The target was a molecular chaperone from Escherichia, possibly a single domain of the full protein. Its site consisted of a β-strand with the extended loop leading into it, a stretch near the N-terminus, and a neighbouring patch from later in the chain.

Target sequence: MSLRHMILIALTCLCTGQAHAESGGQTPYPEKSRVIIRESEAEATTGNLTVTNPGYRPWLMQAWLEDENGVREGLVYPELSRLEANFSRRLLIVPSLSRWHEGREGLNWLVIRLIPSTAPDNNNKLTIPVVLRLKVFLRSRTAGAEQEKPVLSCDLRQGGMLMLHNRGRHYVTLTDMSDSRGRVVEGMPLMLAPGTQQSVGNGMTTGPYKYAYVDDRGIIESGRVMCR

Starting binder, an 82-residue minibinder: SFSLEVEDLGNNKLKYTITIDIDDDDDDDNDKAAAEIIKAIQEAMRKKVGFDGLELDKEYLKKIIADLKKKGDGTLTQTLKM

Predicted starting complex, target first:
């Protein structure tokens, strides 16, 4: 928990901290930070995601899918819509069949572009357009339906870098990693595709390491790995 | 130069408060400031929310910074949630 979070909590306890944390411009948000699509689902293998506009300013929403090279593919419906004040809209997501893999998780990106209305701002609250690139994970019948804890191995290489290997069937998104003394491993964030490896850090040592990763619900969880 | 305060409001909601030094009104550092602000917001979103897919338009933010300097109001606040 950050020092800023502690300060906010303390102010809230003293009086009306909720006075309120919403004074800034509000931006539409998706209900989840990633989408999991499981092939064992019924007739059509599709995903969905609800985007909510909590504020009083209307927004324009554009949404589409991309591959890892930024090339548009698949289908998203609706591709273009308005998000009126206090409205939510569900996106239907249909990835390309080529993104499904046997025995491992596939990946696509849902891109959501949010543009605030150009109507006059009567309250001087500033609102910035945003683009959100959400991971869309595709789990065939053989790739495992539920996320398992990351299965990582870690080796120290000559030159002082750690070689991280994802031995699981799912992508692993690491947000942070540190040694037993709290020394930060450079190279984060890092996403490791199933069965792949990448080098991280500089001047690292053997021993136990802690890492942070993002689970299916978008929650940051912790784990440990011994780097040999 | 600028300062960035990040308030964790819970439920993956972060409030960003950006304070801009308005004394250097002809400074062409708005481009550099916009880039650094975007990087800081992206880092906070990654570390505190676990979301690494946020993109912000640097040219748009650069214009906002210029407008804040003209108004003498060096504060920009925005709330993002995932």
């Amino acid at each position: 928990m950050s020092l800023r979070h502690m300060i906010l909590i303390a102010l809230t306890c003293l009086c009306t901290g909720q006075a309120h944390a919403e004074s800034g411009g509000q931006t539409p948000y998706p209900e989840k930070s990633r989408v999991i699509i499981r092939e064992s689902e019924a007739e059509a293998t599709t995903g969905n995601l609800t985007v909510t506009n909590p504020g009083y300013r209307p927004w324009l929403m554009q949404a589409w899918l991309e591959d890892e090279n930024g090339v548009r593919e698949g289908l998203v419906y609706p591709e273009l819509s308005r998000l009126e004040a206090n409205f939510s809209r569900r996106l239907l997501i249909v990835p390309s069949l080529s993104r499904w893999h046997e025995g491992r998780e596939g990946l696509n990106w849902l891109v959501i572009r949010l543009i605030p209305s150009t109507a006059p701002d009567n309250n001087n609250k500033l609102t910035i357009p945003v683009v959100l690139r959400l991971k869309v994970f595709l789990r065939s019948r053989t790739a495992g339906a539920e996320q398992e804890k990351p299965v990582l191995s870690c080796d120290l290489r000559q030159g002082g870098m750690l070689m991280l290997h994802n031995r699981g069937r799912h992508y692993v998104t690491l947000t942070d990693m540190s040694d037993s003394r709290g020394r930060v491993v450079e190279g984060m964030p890092l996403m490791l595709a199933p069965g792949t490896q990448q080098s991280v850090g500089n001047g690292m040592t053997t021993g136990p390491y802690k890492y942070a990763y993002v689970d299916d619900r978008g929650i940051i969880e912790s784990g440990r790995v011994m780097c040999r | 130069s600028f300062s960035l305060e990040v308030e964790d409001l819970g439920n993956n909601k972060l409030k960003y408060t950006i304070t801009i030094d308005i004394d250097d009104d002809d400074d062409d550092d708005n481009d550099k400031a916009a880039a650094e602000i975007i990087k800081a917001i992206q880092e906070a979103m990654r570390k505190k929310v676990g979301f690494d897919g946020l993109e912000l338009d640097k040219e748009y933010l650069k214009k906002i910074i210029a407008d804040l300097k003209k108004k003498g109001d060096g504060t920009l606040t925005q709330t993002l949630k995932m």

At the start, binder G53 and E55 paired their backbones with target R133 and V131, while the binder's last strand ran from target G24 to Y29. Binder helix 1 reached target T175, M188 and P189, and helix 2 lay against target L126, I128 and P129.

All structures and binding outcomes here came from computation, not measurement. Each variant was compared with the parent sequence, meaning the best design up to that point. Mutations always refer to binder residues.

## Variant 1: V6→Y, R46→T, K81→V, M82→W

Binder R46 had hydrogen-bonded to the backbone of target T175 and touched M188 and P189. Binder K81 had rested on target Y29, and M82 on P30, S33, L132 and L134. V6 had no steady contact.

Predicted binding strength seemed lower than for the parent sequence. The pose shifted, T46 lacked the hydrogen bond, and W82 touched only target P30 and L132. V81 still met target Y29, and Y6 stayed uninvolved. The long, flexible arginine and methionine may have reached partners that their replacements could not.

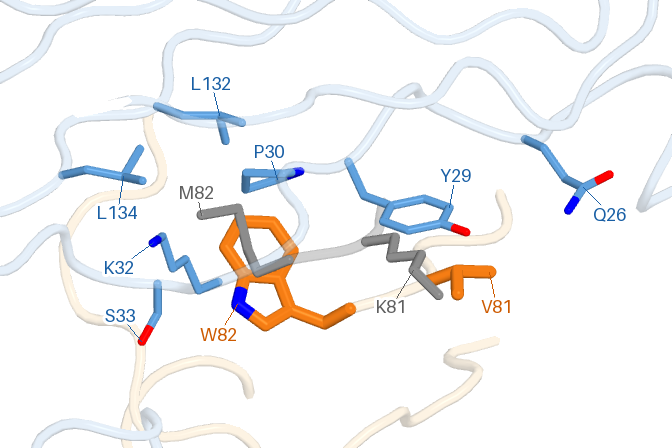
M82→W and K81→V near target Y29, P30, S33, L132 and L134, with old side chains gray, new ones orange and target residues blue. In every panel, a dashed line is a polar contact in that particular model; the text goes by what most predictions agree on, which may be fewer bonds.

## Variant 2: F51→W, K81→Y

Binder F51 had nestled against target L132, R133 and L134, and K81 against Y29.

This binder was predicted to bind far more weakly than the parent sequence. No reliable pose emerged, so the new contacts were unknown. Either larger ring might have fitted poorly.

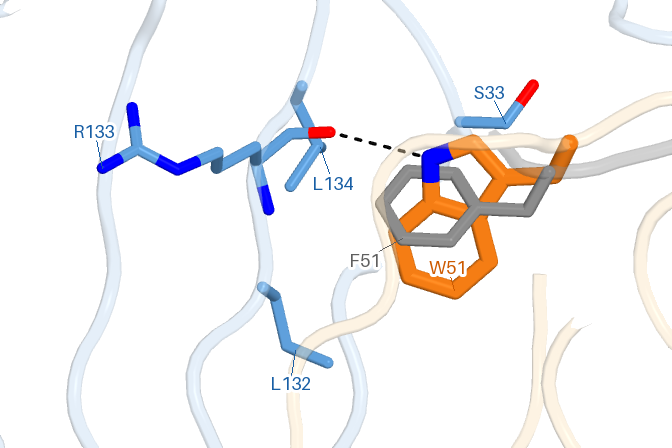
F51→W beside target S33, L132, R133 and L134.

## Variant 3: V6→I, K47→R, D52→E, L61→P

Binder D52 had formed a salt bridge with target K135 and touched P189. Binder K47 had grazed target D176 and I220, L61 had grazed I128, and V6 had no steady partner.

Modelled binding was severely impaired. E52 kept the salt bridge but left target P189, the other new residues made only glancing contacts, and binder T79 gained a backbone pairing with target T27. These changes hardly explained the loss. Proline lacks the amide hydrogen that a helix needs, so P61 may have destabilized helix 2.

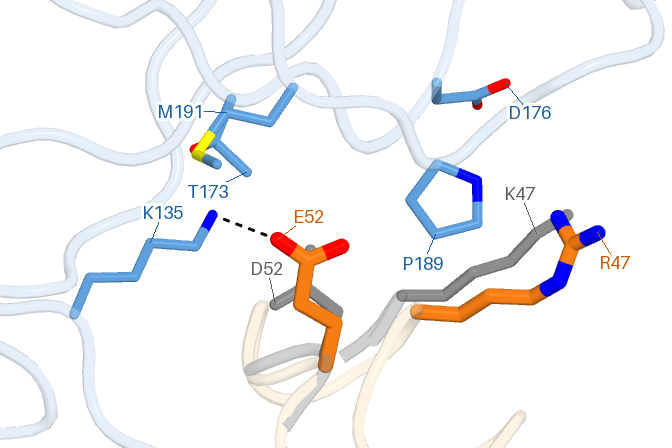
D52→E and K47→R near target K135, D176 and P189.

## Variant 4: G53→Q, L56→V

The backbone of binder G53 had paired with target R133, and L56 had leaned on target V130.

Computed binding strength fell far below that of the parent sequence. The complex could not be placed with confidence. Glycine permits close approach and unusual backbone angles, which glutamine may have prevented, although the shorter valine could also have cost packing.

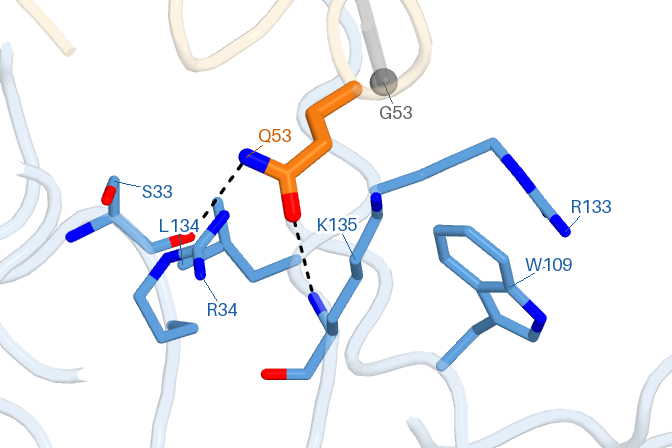
G53→Q near target R133, L134 and K135.

## Variant 5: F51→M, L68→K

Binder F51 had covered target L132 through L134, and L68 had contacted target L126.

The predicted result was a much weaker binder than the parent sequence, with no dependable pose. Losing the flat ring and putting a charge beside a target leucine were both plausible causes.

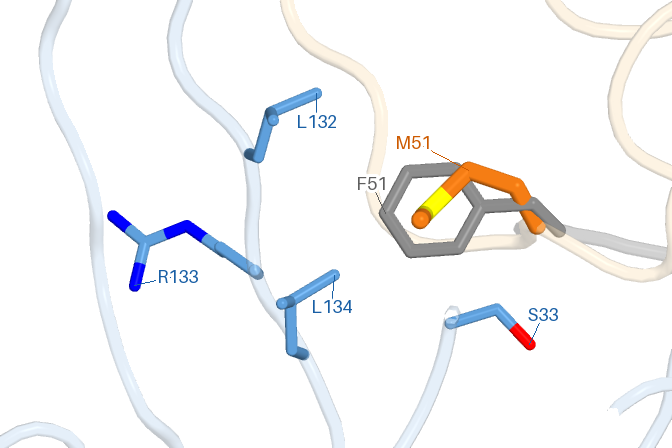
F51→M beside target S33, L132, R133 and L134.

## Variant 6: L54→F, Q78→K

Binder L54 had touched target V130. Binder Q78 had lain against target I128 and hydrogen-bonded to its backbone and to T27.

Binding was predicted to be greatly impaired, and the pose was uncertain. Phenylalanine may have been too bulky, or lysine's charge may have been costly among the target's hydrophobic side chains.

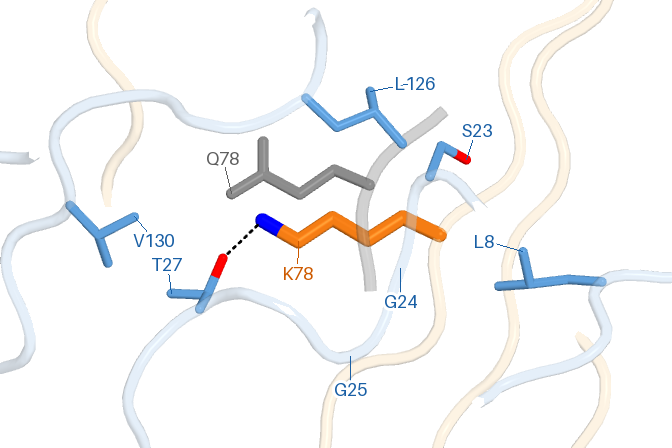
Q78→K near target G25, T27, L126 and V130.

## Variant 7: E5→R, D8→S, L9→P, E55→Q

Binder E55 had paired with the backbone of target V131, touched V131 and R133, and formed a salt bridge with R133. Binder L9 had brushed target E22, while E5 and D8 lacked steady contacts.

Predicted binding strength seemed about level with the parent sequence, which was retained. Q55 kept the pairing and packing without the salt bridge, suggesting that its charge was dispensable. R5, S8 and P9 had no steady partners, and binder I64 gained contact with target I128.

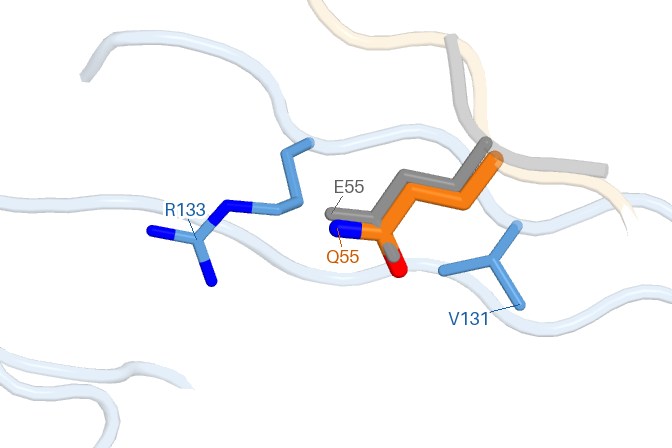
E55→Q beside target V131 and R133.

## Variant 8: K47→G, K48→R, L68→I, K81→Y

Binder K47 and K48 had both skimmed target I220, and K47 also D176. Binder L68 had met target L126, and K81 had met Y29.

This binder was expected to bind far more weakly than the parent sequence, and no trustworthy pose was found. Glycine and β-branched isoleucine suit helices less well than the residues they replaced. Y81, shared with variant 2, was another suspect.

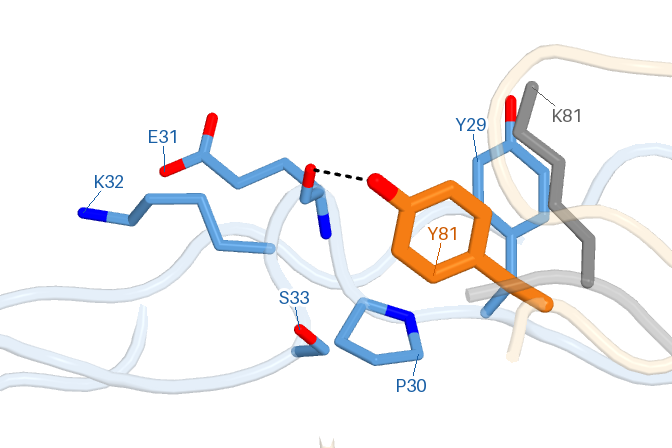
K81→Y near target Y29, P30 and K32.

## Variant 9: K13→Y, R46→Y, G53→S, L76→N

Binder K13 had formed a salt bridge with target E22, and R46 a hydrogen bond with the T175 backbone. Binder G53 had paired with target R133, and L76 had rested on L126.

Modelled binding was sharply impaired, leaving no credible pose. With every mutation at a contact, no single cause stood out, though the result echoed the replacement of G53 in variant 4.

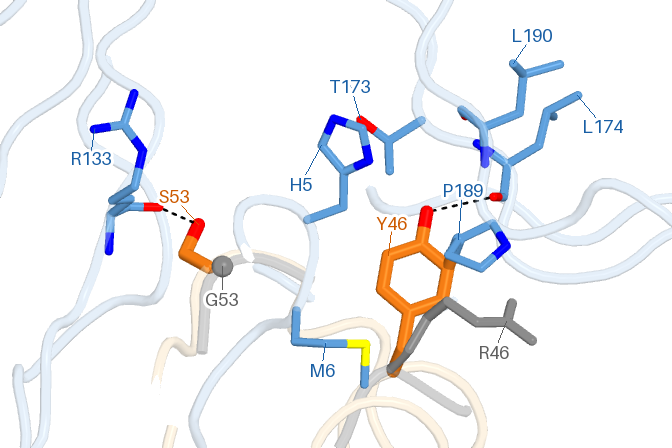
G53→S and R46→Y near target R133, T173 and P189.

## Variant 10: K15→E, D52→N, L76→R, K81→A

Binder K15 had hydrogen-bonded to target S23, and D52 had engaged K135 and P189. Binder L76 and K81 had touched target L126 and Y29, respectively.

Computed binding strength was lower than for the parent sequence. In a shifted pose, R76 lay along target N123 through L126 and hydrogen-bonded to the backbones of N123 and K125. A81 still touched target Y29, but E15 had no steady partner and neutral N52 lost the salt bridge. The new loop contacts apparently did not make up for the losses.

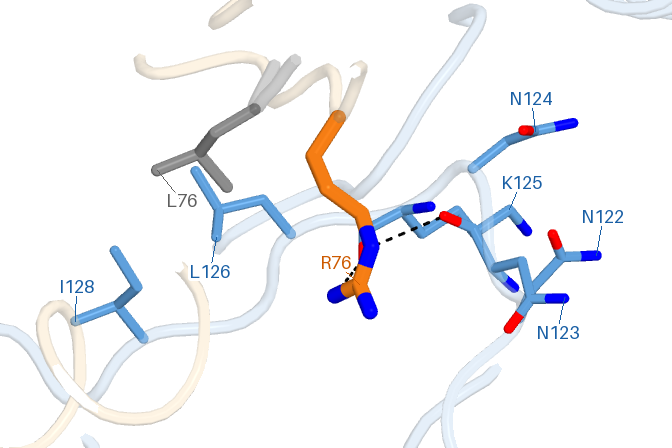
L76→R beside the target loop from N122 to L126.

## Variant 11: K71→R, Q78→L

Binder K71 had only brushed target N124. Binder Q78 had hydrogen-bonded to target T27 and the I128 backbone, and had touched I128.

This binder was predicted to bind more strongly, and it became the parent sequence with both mutations. L78 settled against target L126, R71 had no steady contact, and binder T79 lost its backbone pairing with target G25. Leucine against leucine buries nonpolar surface without the cost of stripping water from an amide. That was a likely source of the gain, although L78 was never tested alone.

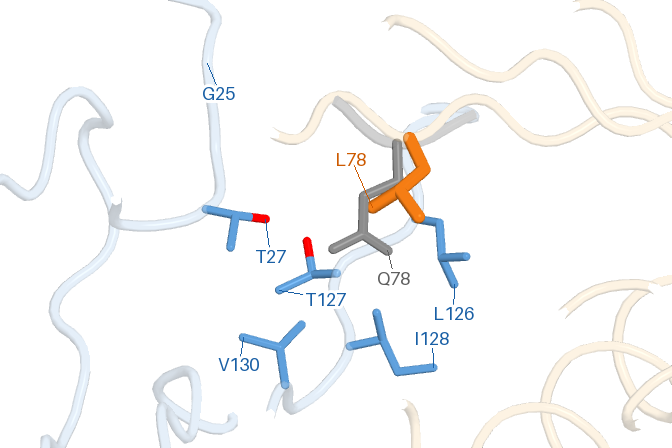
Q78→L near target T27, L126, I128 and V130.

## Variant 12: L54→I, Y60→R

In the new parent sequence, binder L54 had lightly touched target V131 and L132, and Y60 had lain on I128 and P129.

Predicted binding was roughly preserved, and neither mutation was kept. I54 contacted target V130 and L132, while R60 held on to I128 and P129, probably through its long aliphatic stem. Binder D57 gained packing and backbone pairing with target P129, but D52 lost its salt bridge. These changes may have cancelled out.

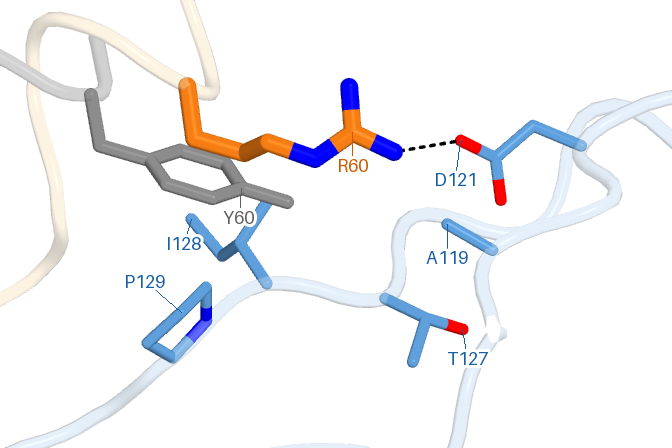
Y60→R near target T127, I128 and P129.

## Variant 13: D57→I, T77→M

Binder D57 had grazed target I128 and P129. In this parent sequence, the backbone of binder T77 had paired with target N124 and L126.

Modelled binding strength seemed far lower than for the parent sequence, and the pose was unresolved. Threonine favors strands and aspartate often shapes loops, so either mutation might have disturbed the local backbone.

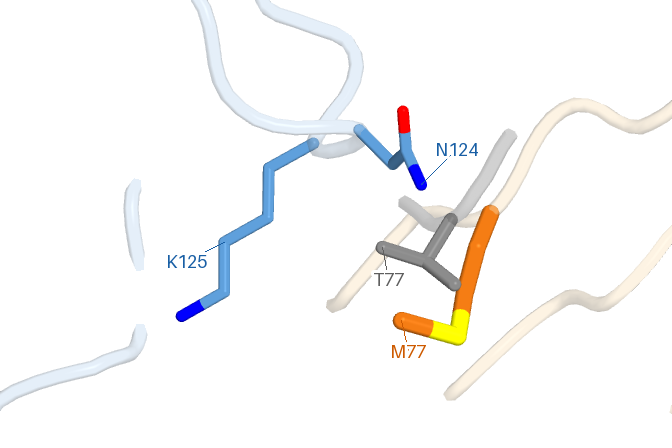
T77→M near target N124 and K125, with the variant overlaid on the parent's pose.

## Variant 14: V49→I, D52→N, D57→L, K81→Y

Binder V49 had skimmed target G218 and I220, and D57 had skimmed I128 and P129. Binder D52 had bridged to target K135, and K81 had rested on Y29.

The prediction was for much weaker binding than the parent sequence, with no convincing pose. Y81, N52 and a hydrophobic residue at 57 had each appeared in earlier weaker variants, so their effects could not be separated.

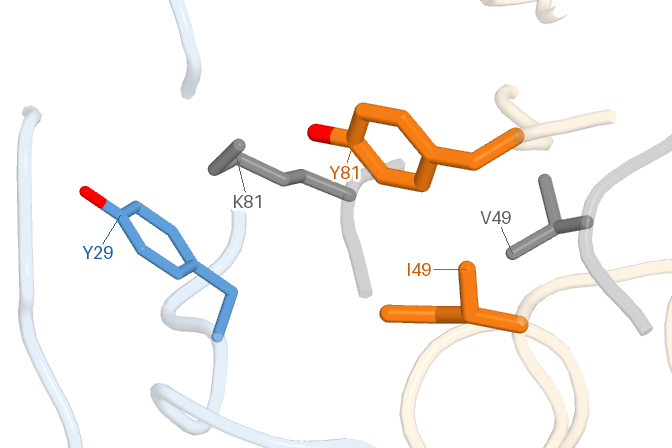
K81→Y and V49→I, with target Y29 shown and the variant overlaid on the parent's pose.

## Variant 15: F51→W, D52→E

Binder F51 had sat against target L132, R133 and L134, and D52 had formed the salt bridge with K135.

Computed binding was severely impaired. W51 touched target S33 and L132 and hydrogen-bonded to the R133 backbone, but no longer reached L134. E52 kept the bridge. Binder M82 lost target L132, while R71 gained a hydrogen bond to N124. The larger side chains may have crowded a snug hydrophobic corner, consistent with variants 2 and 3.

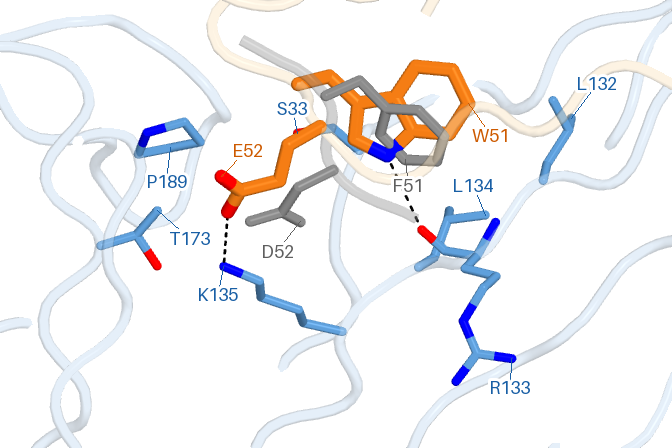
F51→W and D52→E near target L132, R133, L134 and K135.

## Variant 16: L4→M, I64→Y, T75→I, K81→R

Binder I64 had contacted target L126, T75 had brushed N124, and K81 had lain on Y29. L4 had no steady contact.

Predicted binding strength was higher than for the parent sequence, and all these mutations were kept. Y64 stayed on target L126 and hydrogen-bonded to the N123 backbone. The backbone of I75 bonded to target N124, R81 added a hydrogen bond to Y29, and M4 remained uninvolved. Binder Y60 gained target T127, and R71 engaged N122 and the N123 backbone. Adding polar contacts while keeping the packing probably helped, though no mutation could be credited alone.

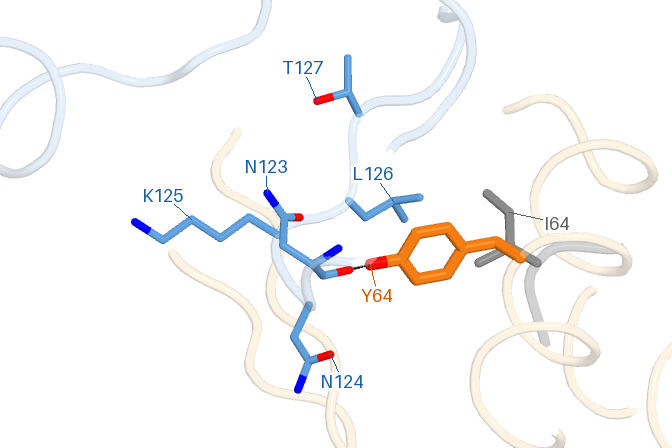
I64→Y beside the target loop from N123 to T127.

## What the predictions favor

Variant 16 was the best design overall, with a confidently modelled interface and predicted binding far stronger than at the start. It carried L4→M, I64→Y, K71→R, T75→I, Q78→L and K81→R.

Final binder: SFSMEVEDLGNNKLKYTITIDIDDDDDDDNDKAAAEIIKAIQEAMRKKVGFDGLELDKEYLKKYIADLKKRGDGILTLTLRM

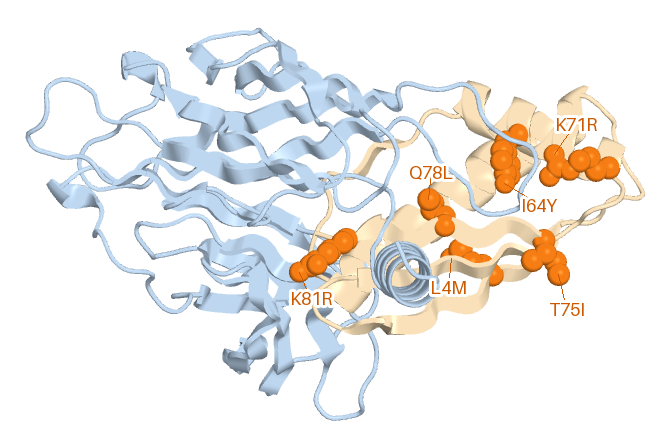
The whole final complex, with the target pale blue, the binder pale orange and side chains that differ from the start as orange spheres.

The predictions favored backbone pairing on both sides of a hydrophobic centre: binder G53 and E55 with target R133 and V131, and binder T77 with target N124 and L126. Between them, binder L76, L78 and the ring of Y64 covered target L126, while L56 and Y60 met I128. At the rim, they favored long or aromatic hydrogen-bond donors, with binder Y64 and R71 at the target's N123 loop, R81 at Y29, and R46 at T175.

Near target L132 through K135, the preferred set was phenylalanine at binder 51, aspartate at 52, glycine at 53 and methionine at 82. Binder positions 54, 55 and 60 were more forgiving, tolerating isoleucine, glutamine and arginine, respectively.

Because mutations always came in groups, the cautions were tentative. The predictions argued against changing binder 51 through 53, charged or polar residues facing target L126, tyrosine at binder 81, hydrophobic residues at 57, and proline or glycine within the helices.